The target is a transglutaminase domain-containing protein from the Patescibacteria group, or possibly one domain of it.

Target sequence: MKKNIEQLEKNQPKSQTEINQTVLDFLGNLTITIPQDLTVLKDKILNALESRPYNDKTKEHADSIQWKRTASKIIFDGYIYEGKACSDLAIVFLTLCKAAGVDGRLVKLKSIDGKKTHSIAEVNLNSIWYRIDPSARNSVPCEGALTNESIWGKKFKVWKKGRDVWDLNLSNINDEDKIRKHN

Starting binder sequence: MKLKDWVLEHIAGNVLRYMEEEGMTLDEAIERVAKEVVDNNGIPNPEERTKEIIEQLKEYIKRKLAQ

Structure prediction before any mutation:
């Protein structure tokens, strides 16, 4: 019993962006050398993952896996939940960028009224920061990292940046209040 | 706000996607895509910028159909 638990803990991934054969197989021969390649990658992800409805029938499962999956697990599972997937898609995107040799980070946004959150990606391509929302087909890479003074759209400001949501101490749906209470 | 041609090519592809998959008219799809570009890229002044993107999409599509 104790040995099996210790074995499982040794085998647990330490980051959501860990690269393995599932990630490498999904990336395939895609390279990222110009900003347009970021949109190619984003569309590849959005085309490959089933968008499942978020409703009374799916809510229990969707909530139970919120912020729990690694990028490779999301790719292997092959689905995300509508309206609940901005972090999942950013994490998959960033992991595939890392596998292609492009550094990046997750940017967690909080609305100014404190009621909503969102996740986007920032990537450093050829020493230039680009921001992009990997959950949105009509997002394109824009030059410039967000700052604490930046306003995203009408209503969002940077809450925190990190490797992934685990790096931000967000690991399950009960952690949403950490974002909403932070000023 | 002036979008680069590769951006216009990308988002014009999504105009076609909305027409084919959701049965939108061309004008409806252009308006939807322009609003989403503003929203999905965090662009300020959404009403003015949406109108600018609509006009650029219309011009881009006209140019491509004439080729």
């Amino acid at each position: 019993m104790k040995k099996n638990i210790e074995q499982l803990e040794k085998n647990q991934p330490k980051s959501q962006t860990e690269i393995n054969q599932t990630v490498l197989d999904f990336l395939g021969n895609l390279t990222i050398t110009i900003p347009q390649d970021l949109t190619v990658l984003k569309d590849k992800i959005l085309n490959a993952l089933e968008s499942r409805p978020y409703n009374d029938k799916t809510k229990e499962h969707a909530d139970s896996i919120q912020w729990k999956r690694t990028a490779s697990k999301i790719i292997f599972d092959g689905y995300i939940y509508e309206g609940k997937a901005c972090s999942d898609l950013a994490i998959v995107f960033l992991t595939l960028c890392k596998a292609a040799g492009v550094d990046g980070r997750l940017v967690k946004l909080k609305s100014i009224d404190g009621k909503k959150t969102h996740s986007i990606a920032e990537v450093n391509l050829n020493s230039i920061w680009y921001r992009i929302d990997p959950s949105a087909r009509n997002s394109v890479p824009c030059e410039g990292a967000l700052t604490n003074e930046s306003i995203w759209g009408k209503k969002f400001k940077v809450w925190k940046k990190g490797r992934d949501v685990w790096d931000l101490n967000l690991s399950n749906i009960n952690d949403e209040d950490k974002i909403r209470k932070h000023n | 706000m002036k979008l680069k041609d590769w951006v216009l090519e990308h988002i014009a592809g999504n105009v076609l996607r909305y027409m084919e998959e959701e049965g939108m008219t061309l004008d409806e799809a252009i308006e939807r895509v322009a609003k989403e570009v503003v929203d999905n890229n965090g662009i300020p002044n959404p009403e003015e910028r949406t109108k600018e993107i609509i006009e650029q999409l219309k011009e881009y599509i006209k140019r491509k159909l004439a080729q």

Nothing here is measured: all structures and outcomes are computed predictions.

The first step puts glutamine in place of the binder's Pro46, which sits in helix 3 and rests against the target's Lys154. This edit is predicted to favor binding, and the variant becomes the parent, the best design so far and the base for further edits. Gln46 has no lasting contact with the target, so the contacts do not explain the gain. Glutamine may simply suit the helix better.

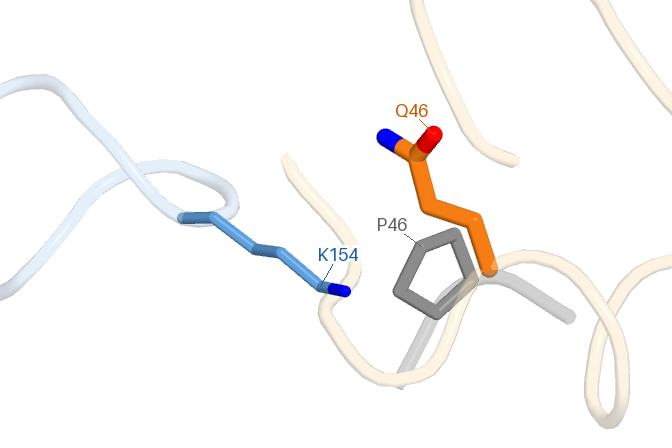
Glutamine (orange) in place of Pro46 (gray), with the target's Lys154 (blue). Each close-up shows one of several predicted models, with close polar atoms joined by dashes; the text goes by what most predictions agree on, which may be fewer bonds.

Next comes methionine in place of Glu36, a helix 2 residue that hydrogen-bonds to and packs against the target's Asn138. Judged against the parent, predicted binding is greatly diminished, and Glu36 stays. The model cannot place this binder reliably on the target. Methionine lacks the carboxylate that accepts the hydrogen bond, a likely cause.

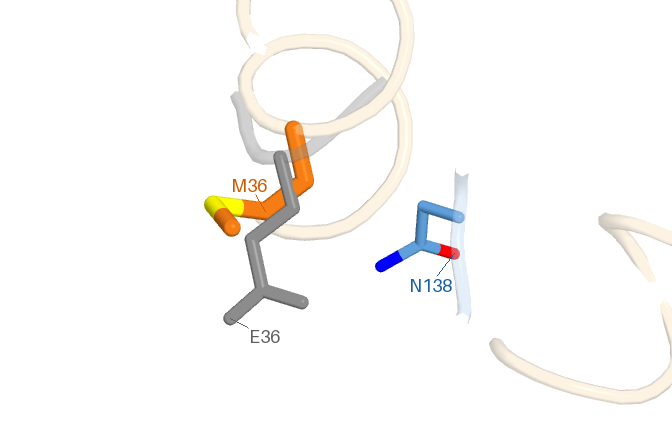
Methionine in place of Glu36, with the target's Asn138.

In helix 1, asparagine goes in place of Trp6, whose ring lies against the target's Pro35, Gln36, Thr39 and Pro141. The variant's predicted affinity falls sharply, and the edit is dropped. No dependable complex emerges, probably because a small polar side chain cannot cover the surface that the broad ring does.

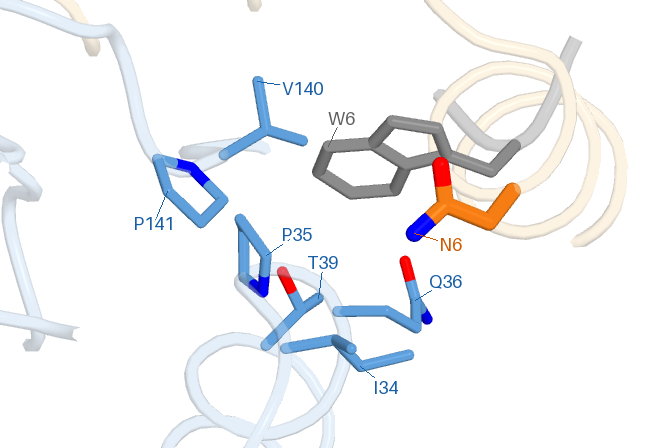
Asparagine in place of Trp6, with target residues including Pro35, Gln36, Thr39 and Pro141.

Further along helix 1, methionine is tried in place of Arg17, which leans on the target's Arg137 despite their shared positive charge. Under this edit, predicted affinity goes far down, so the parent stands. The binding arrangement becomes uncertain. Removing a repulsion ought to help, but arginines can stack against each other, and that may matter more here.

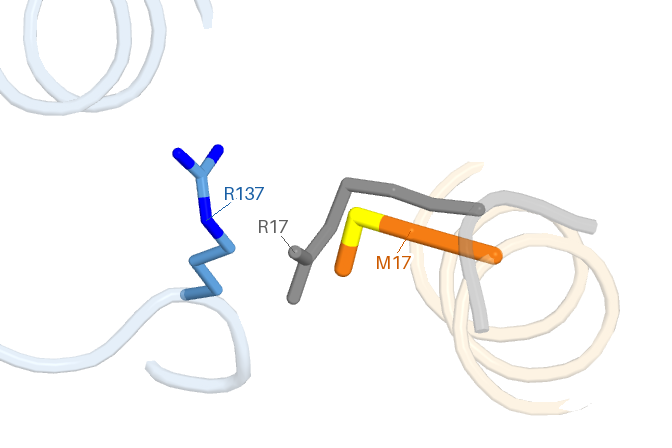
Methionine in place of Arg17, with the target's Arg137.

The next step puts glutamine in place of Asn40 in helix 2. The asparagine packs against the target's Ala136 and Ser139, and its backbone hydrogen-bonds to that serine. Relative to the parent, the edit is predicted to favor complex formation strongly, and it is carried forward. Gln40 keeps the backbone bond, packs against the target's Ala136 and Asn138, and adds a hydrogen bond to the backbone of Asn138. The extra methylene probably brings the amide within reach of this partner.

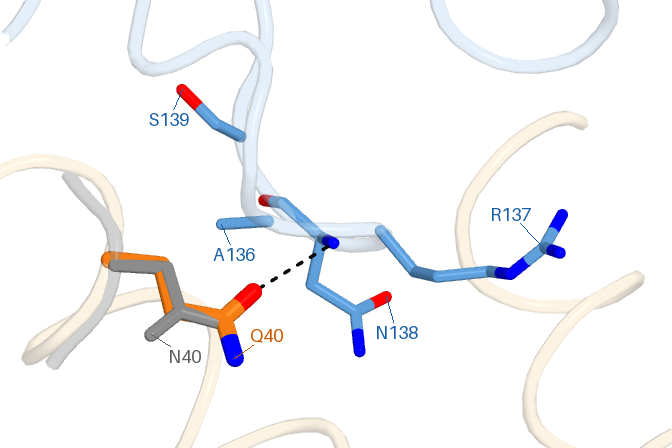
Glutamine in place of Asn40, with the target's Ala136, Arg137, Asn138 and Ser139.

Back in helix 1, threonine goes in place of Ile11, which only grazes the target's Asn138. The predicted effect on binding is unfavorable, and Ile11 remains. Thr11 brushes the same residue, so the contacts offer no explanation. The smaller, more polar side chain may support the binder's own packing less well.

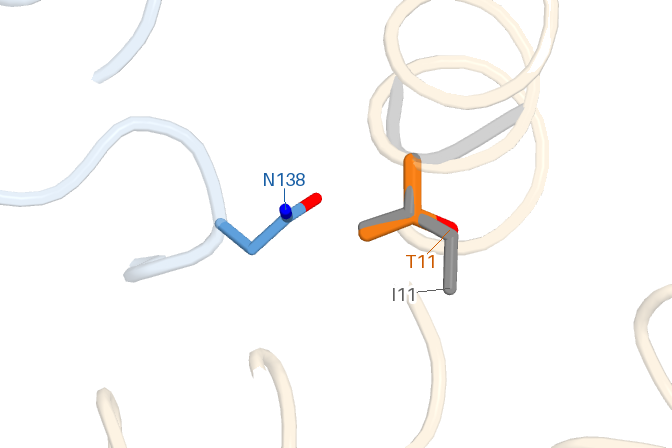
Threonine in place of Ile11, with the target's Asn138.

Valine is then tried in place of Asn41 in helix 2. This asparagine hydrogen-bonds to the target's Ser139 and to the backbone of its Asn138 and Val140, and packs against its Ser139 and Cys142. The edit is predicted to strongly disfavor binding and is discarded. The model finds no convincing way to seat the binder. Valine's side chain cannot hydrogen-bond, so it presumably leaves the polar groups of this target loop without partners.

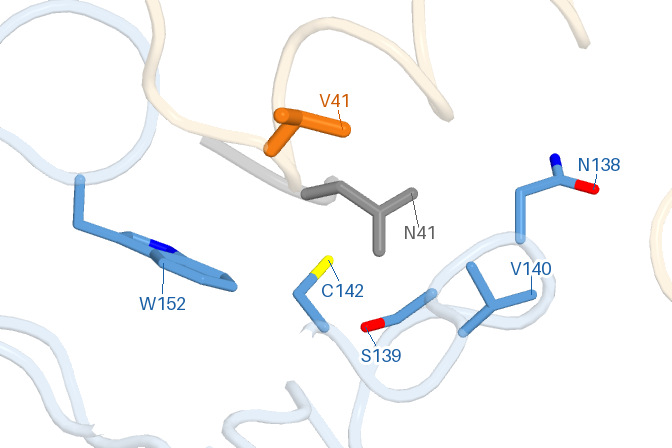
Valine in place of Asn41, with target residues including Asn138, Ser139, Val140 and Cys142.

Another step puts leucine in place of Ile11, at the fringe of the target's Asn138. Compared with the parent, it confers much weaker predicted binding and is not kept. Leu11 actually packs against that asparagine, so more contact is not necessarily better. Together with the threonine result, this suggests that isoleucine's particular size and shape matter.

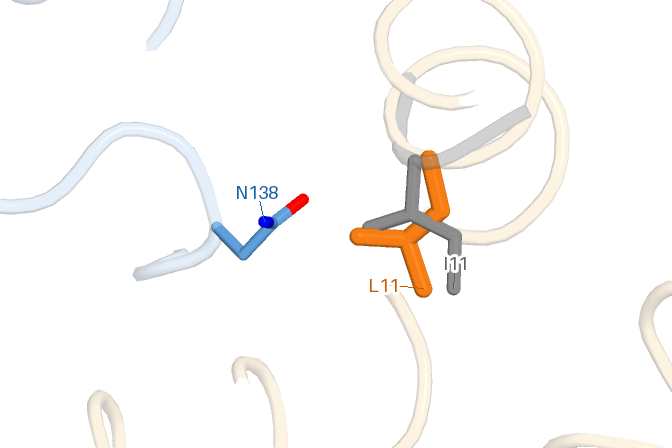
Leucine in place of Ile11, with the target's Asn138.

Leucine also goes in place of Val7, a helix 1 residue nestled against the target's Val140. This variant's predicted affinity decreases steeply, so Val7 stays. Leu7 still meets Val140, but the binder's His10 loses its hydrogen bond to the backbone of the target's Arg137 and now packs against the target's Thr39. The larger side chain may nudge the helix out of position.

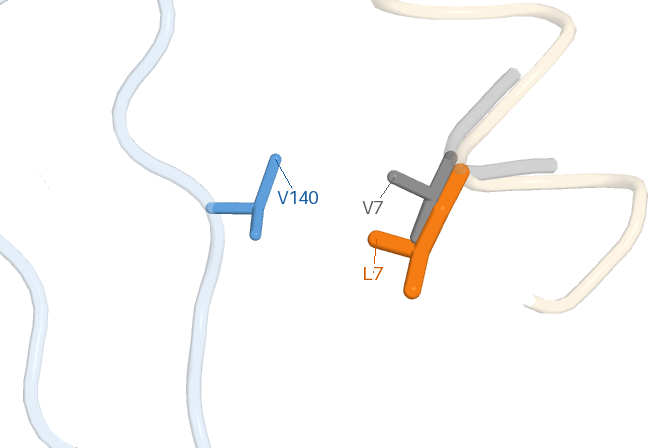
Leucine in place of Val7, with the target's Val140.

The next edit is leucine in place of Asn14 in helix 1. The asparagine hydrogen-bonds to the backbone of the target's Arg137, and both bonds to and packs against the target's Asn138. With leucine, expected affinity drops a long way, and the parent is unchanged. No reliable complex forms in the model. Leucine is similar in size, which points to the missing amide as the likely problem.

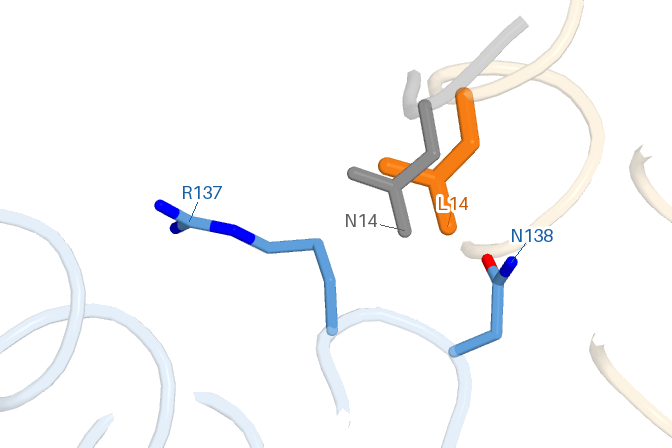
Leucine in place of Asn14, with the target's Arg137 and Asn138.

Tryptophan now goes in place of Gln40, which packs against the target's Ala136 and Asn138 and hydrogen-bonds to its Asn138 and Ser139. The edit is predicted to strongly disfavor complex formation, and Gln40 is retained. The binder's placement becomes doubtful. A bulky, rigid ring probably cannot fit where the slender glutamine reaches the target's backbone.

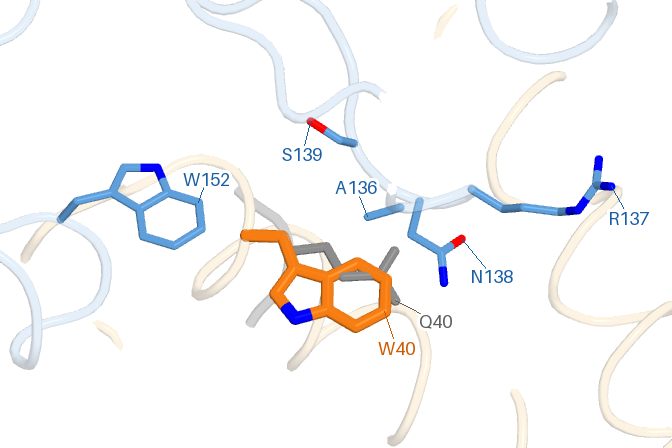
Tryptophan in place of Gln40, with the target's Ala136, Arg137, Asn138, Ser139 and Trp152.

Tryptophan is next tried in place of Arg17, the neighbor of the target's Arg137. The computed effect on binding is unfavorable, and the edit is set aside. Trp17 makes no persistent contact with the target. Both uncharged replacements lose ground, suggesting that arginine's reach or polarity outweighs any repulsion.

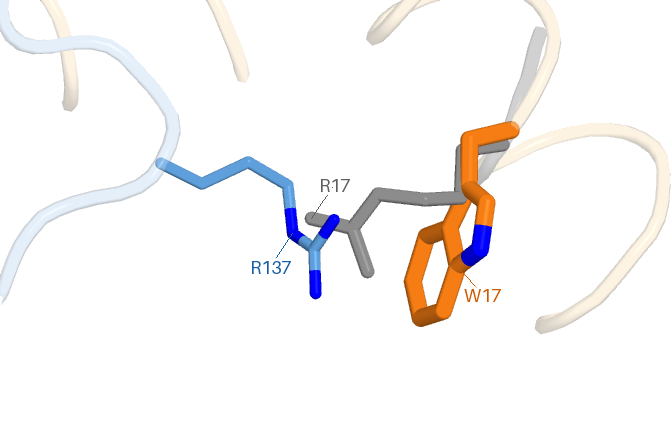
Tryptophan in place of Arg17, with the target's Arg137.

Isoleucine then goes in place of Asn14, the hydrogen-bonding partner of the target's Arg137 and Asn138. This edit is predicted to weigh heavily against binding, so Asn14 stays. As with leucine, the model settles on no trustworthy arrangement, consistent with a need for side-chain hydrogen bonds here.

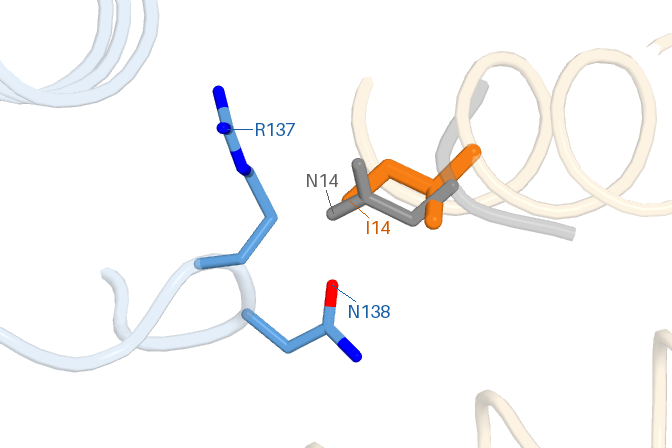
Isoleucine in place of Asn14, with the target's Arg137 and Asn138.

The following step puts asparagine in place of His10, which hydrogen-bonds from helix 1 to the backbone of the target's Arg137. Judged against the parent, predicted binding is much diminished, and the edit is dropped. Asn10 loses that bond and only skims the target's Thr39, Asp43 and Val140. It is probably too short to bridge the gap.

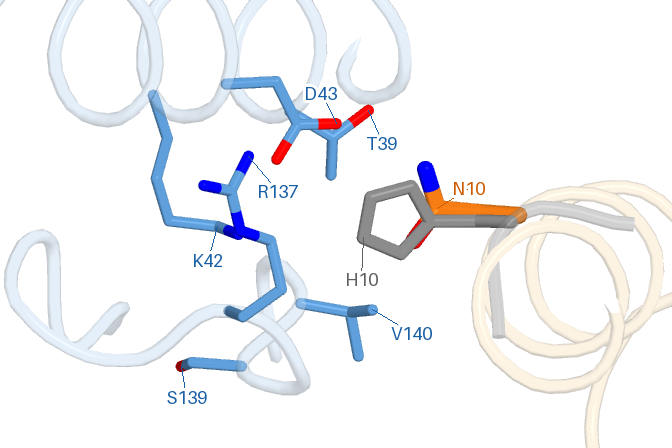
Asparagine in place of His10, with target residues including Thr39, Asp43, Arg137 and Val140.

Glutamate is tried in place of Asn14, whose amide engages the target's Arg137 backbone and Asn138. The variant's predicted affinity decreases greatly, and the parent stands. Glu14 packs against Asn138 but loses the hydrogen bonds. The binder's His10 also comes to rest on the target's Thr39, while the binder's Arg17 is no longer near Arg137. Like leucine and isoleucine, a charged glutamate side chain cannot donate a hydrogen bond, which may be what this position requires.

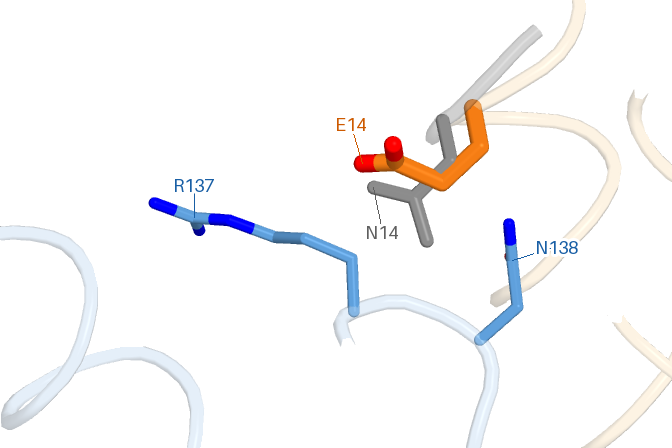
Glutamate in place of Asn14, with the target's Arg137 and Asn138.

Next is tyrosine in place of His10, whose link to the target is its hydrogen bond to the Arg137 backbone. Under this edit, predicted affinity goes up, and the variant becomes the parent. Tyr10 preserves that bond, adds hydrogen bonds to the target's Lys42 and Asp43, and packs against its Thr39, Asp43 and Val140. The binder's Trp6 also packs against Thr39. The longer ring and its hydroxyl seem to span the space between the target's helix and loop, where asparagine falls short.

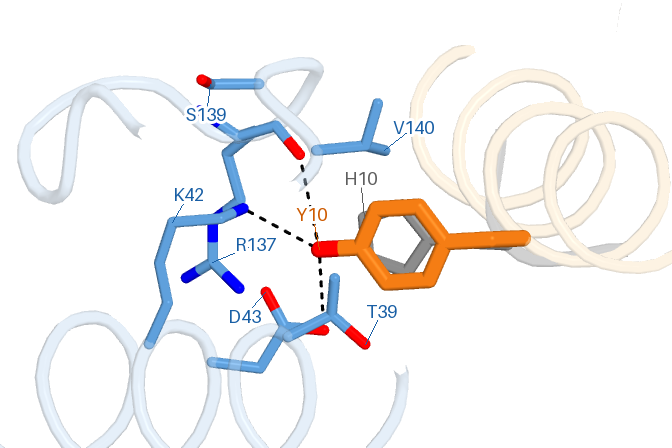
Tyrosine in place of His10, with target residues including Thr39, Lys42, Asp43, Arg137 and Val140.

Asparagine then goes in place of Glu36, which bonds to and lies against the target's Asn138. Relative to the parent, the edit is predicted to disfavor complex formation and is not kept. Asn36 still packs against Asn138 but loses the hydrogen bond. The binder's Asn14 and Val37 stop packing there too, and its Gln40 gains a bond to Asn138 while losing the backbone bond to the target's Ser139. The binder's Trp6 picks up the target's Pro35. Methionine has the length and asparagine the polarity, but this position appears to need both.

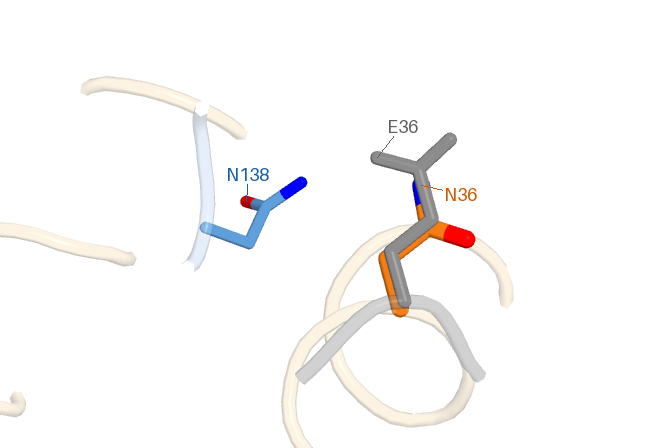
Asparagine in place of Glu36, with the target's Asn138.

Glutamate goes in place of Asp5, a helix 1 residue with no regular target contact. No real effect on binding is predicted, and the parent keeps Asp5. Glu5 also stays clear of the target and carries the same charge, which probably explains the indifference.

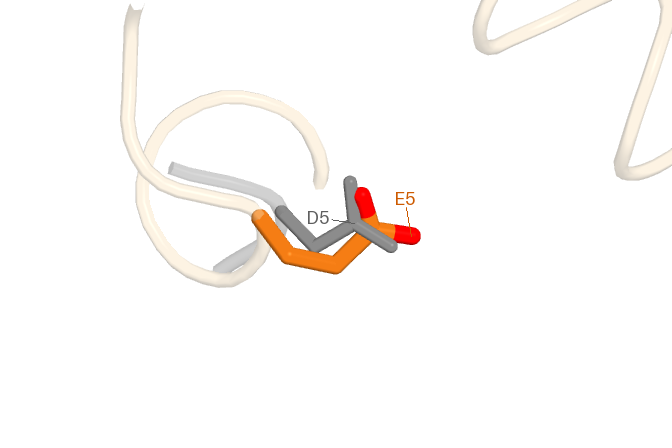
Glutamate in place of Asp5, with no target residue close enough to draw.

The best design overall carries Tyr10, Gln40 and Gln46. It is predicted to bind far better than the starting design, and its interface is modelled with confidence.

Final binder sequence: MKLKDWVLEYIAGNVLRYMEEEGMTLDEAIERVAKEVVDQNGIPNQEERTKEIIEQLKEYIKRKLAQ

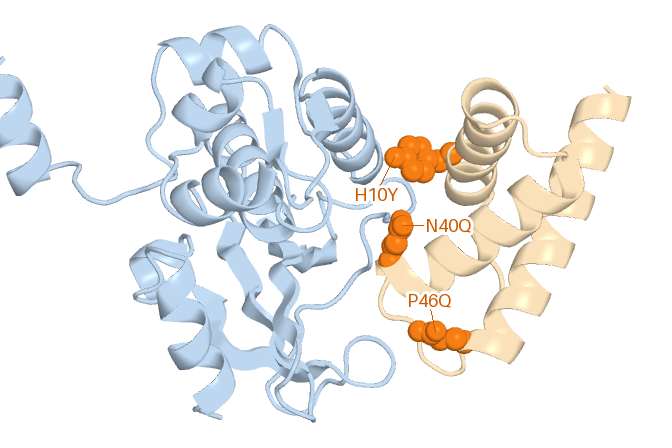
The final complex, with the target pale blue, the binder pale orange and side chains that differ from the start as orange spheres.

The predictions favor a binder that meets the target's loop from Ala136 to Cys142 with well-fitted polar side chains. On the binder, that means asparagine at 14 and 41 and glutamine at 40, all bonding to the loop's backbone, with glutamate at 36 bonding to the target's Asn138. Binder positions 6 and 10 favor large aromatics: tryptophan to cover the target's Gln36, Thr39 and Pro141, and tyrosine to link its Lys42 and Asp43 with its Arg137 backbone. Compact valine suits position 7, isoleucine 11 and arginine 17, despite the like charge nearby. Glutamine is preferred to proline at 46, without lasting target contact. The binder's Val37 and Gly42 also touch the target but are untested.

The predictions argue against hydrophobic replacements at binder positions 14, 17, 36, 40 and 41, shorter side chains at 6, 10 and 36, glutamate at 14, leucine at 7 or 11, and threonine at 11.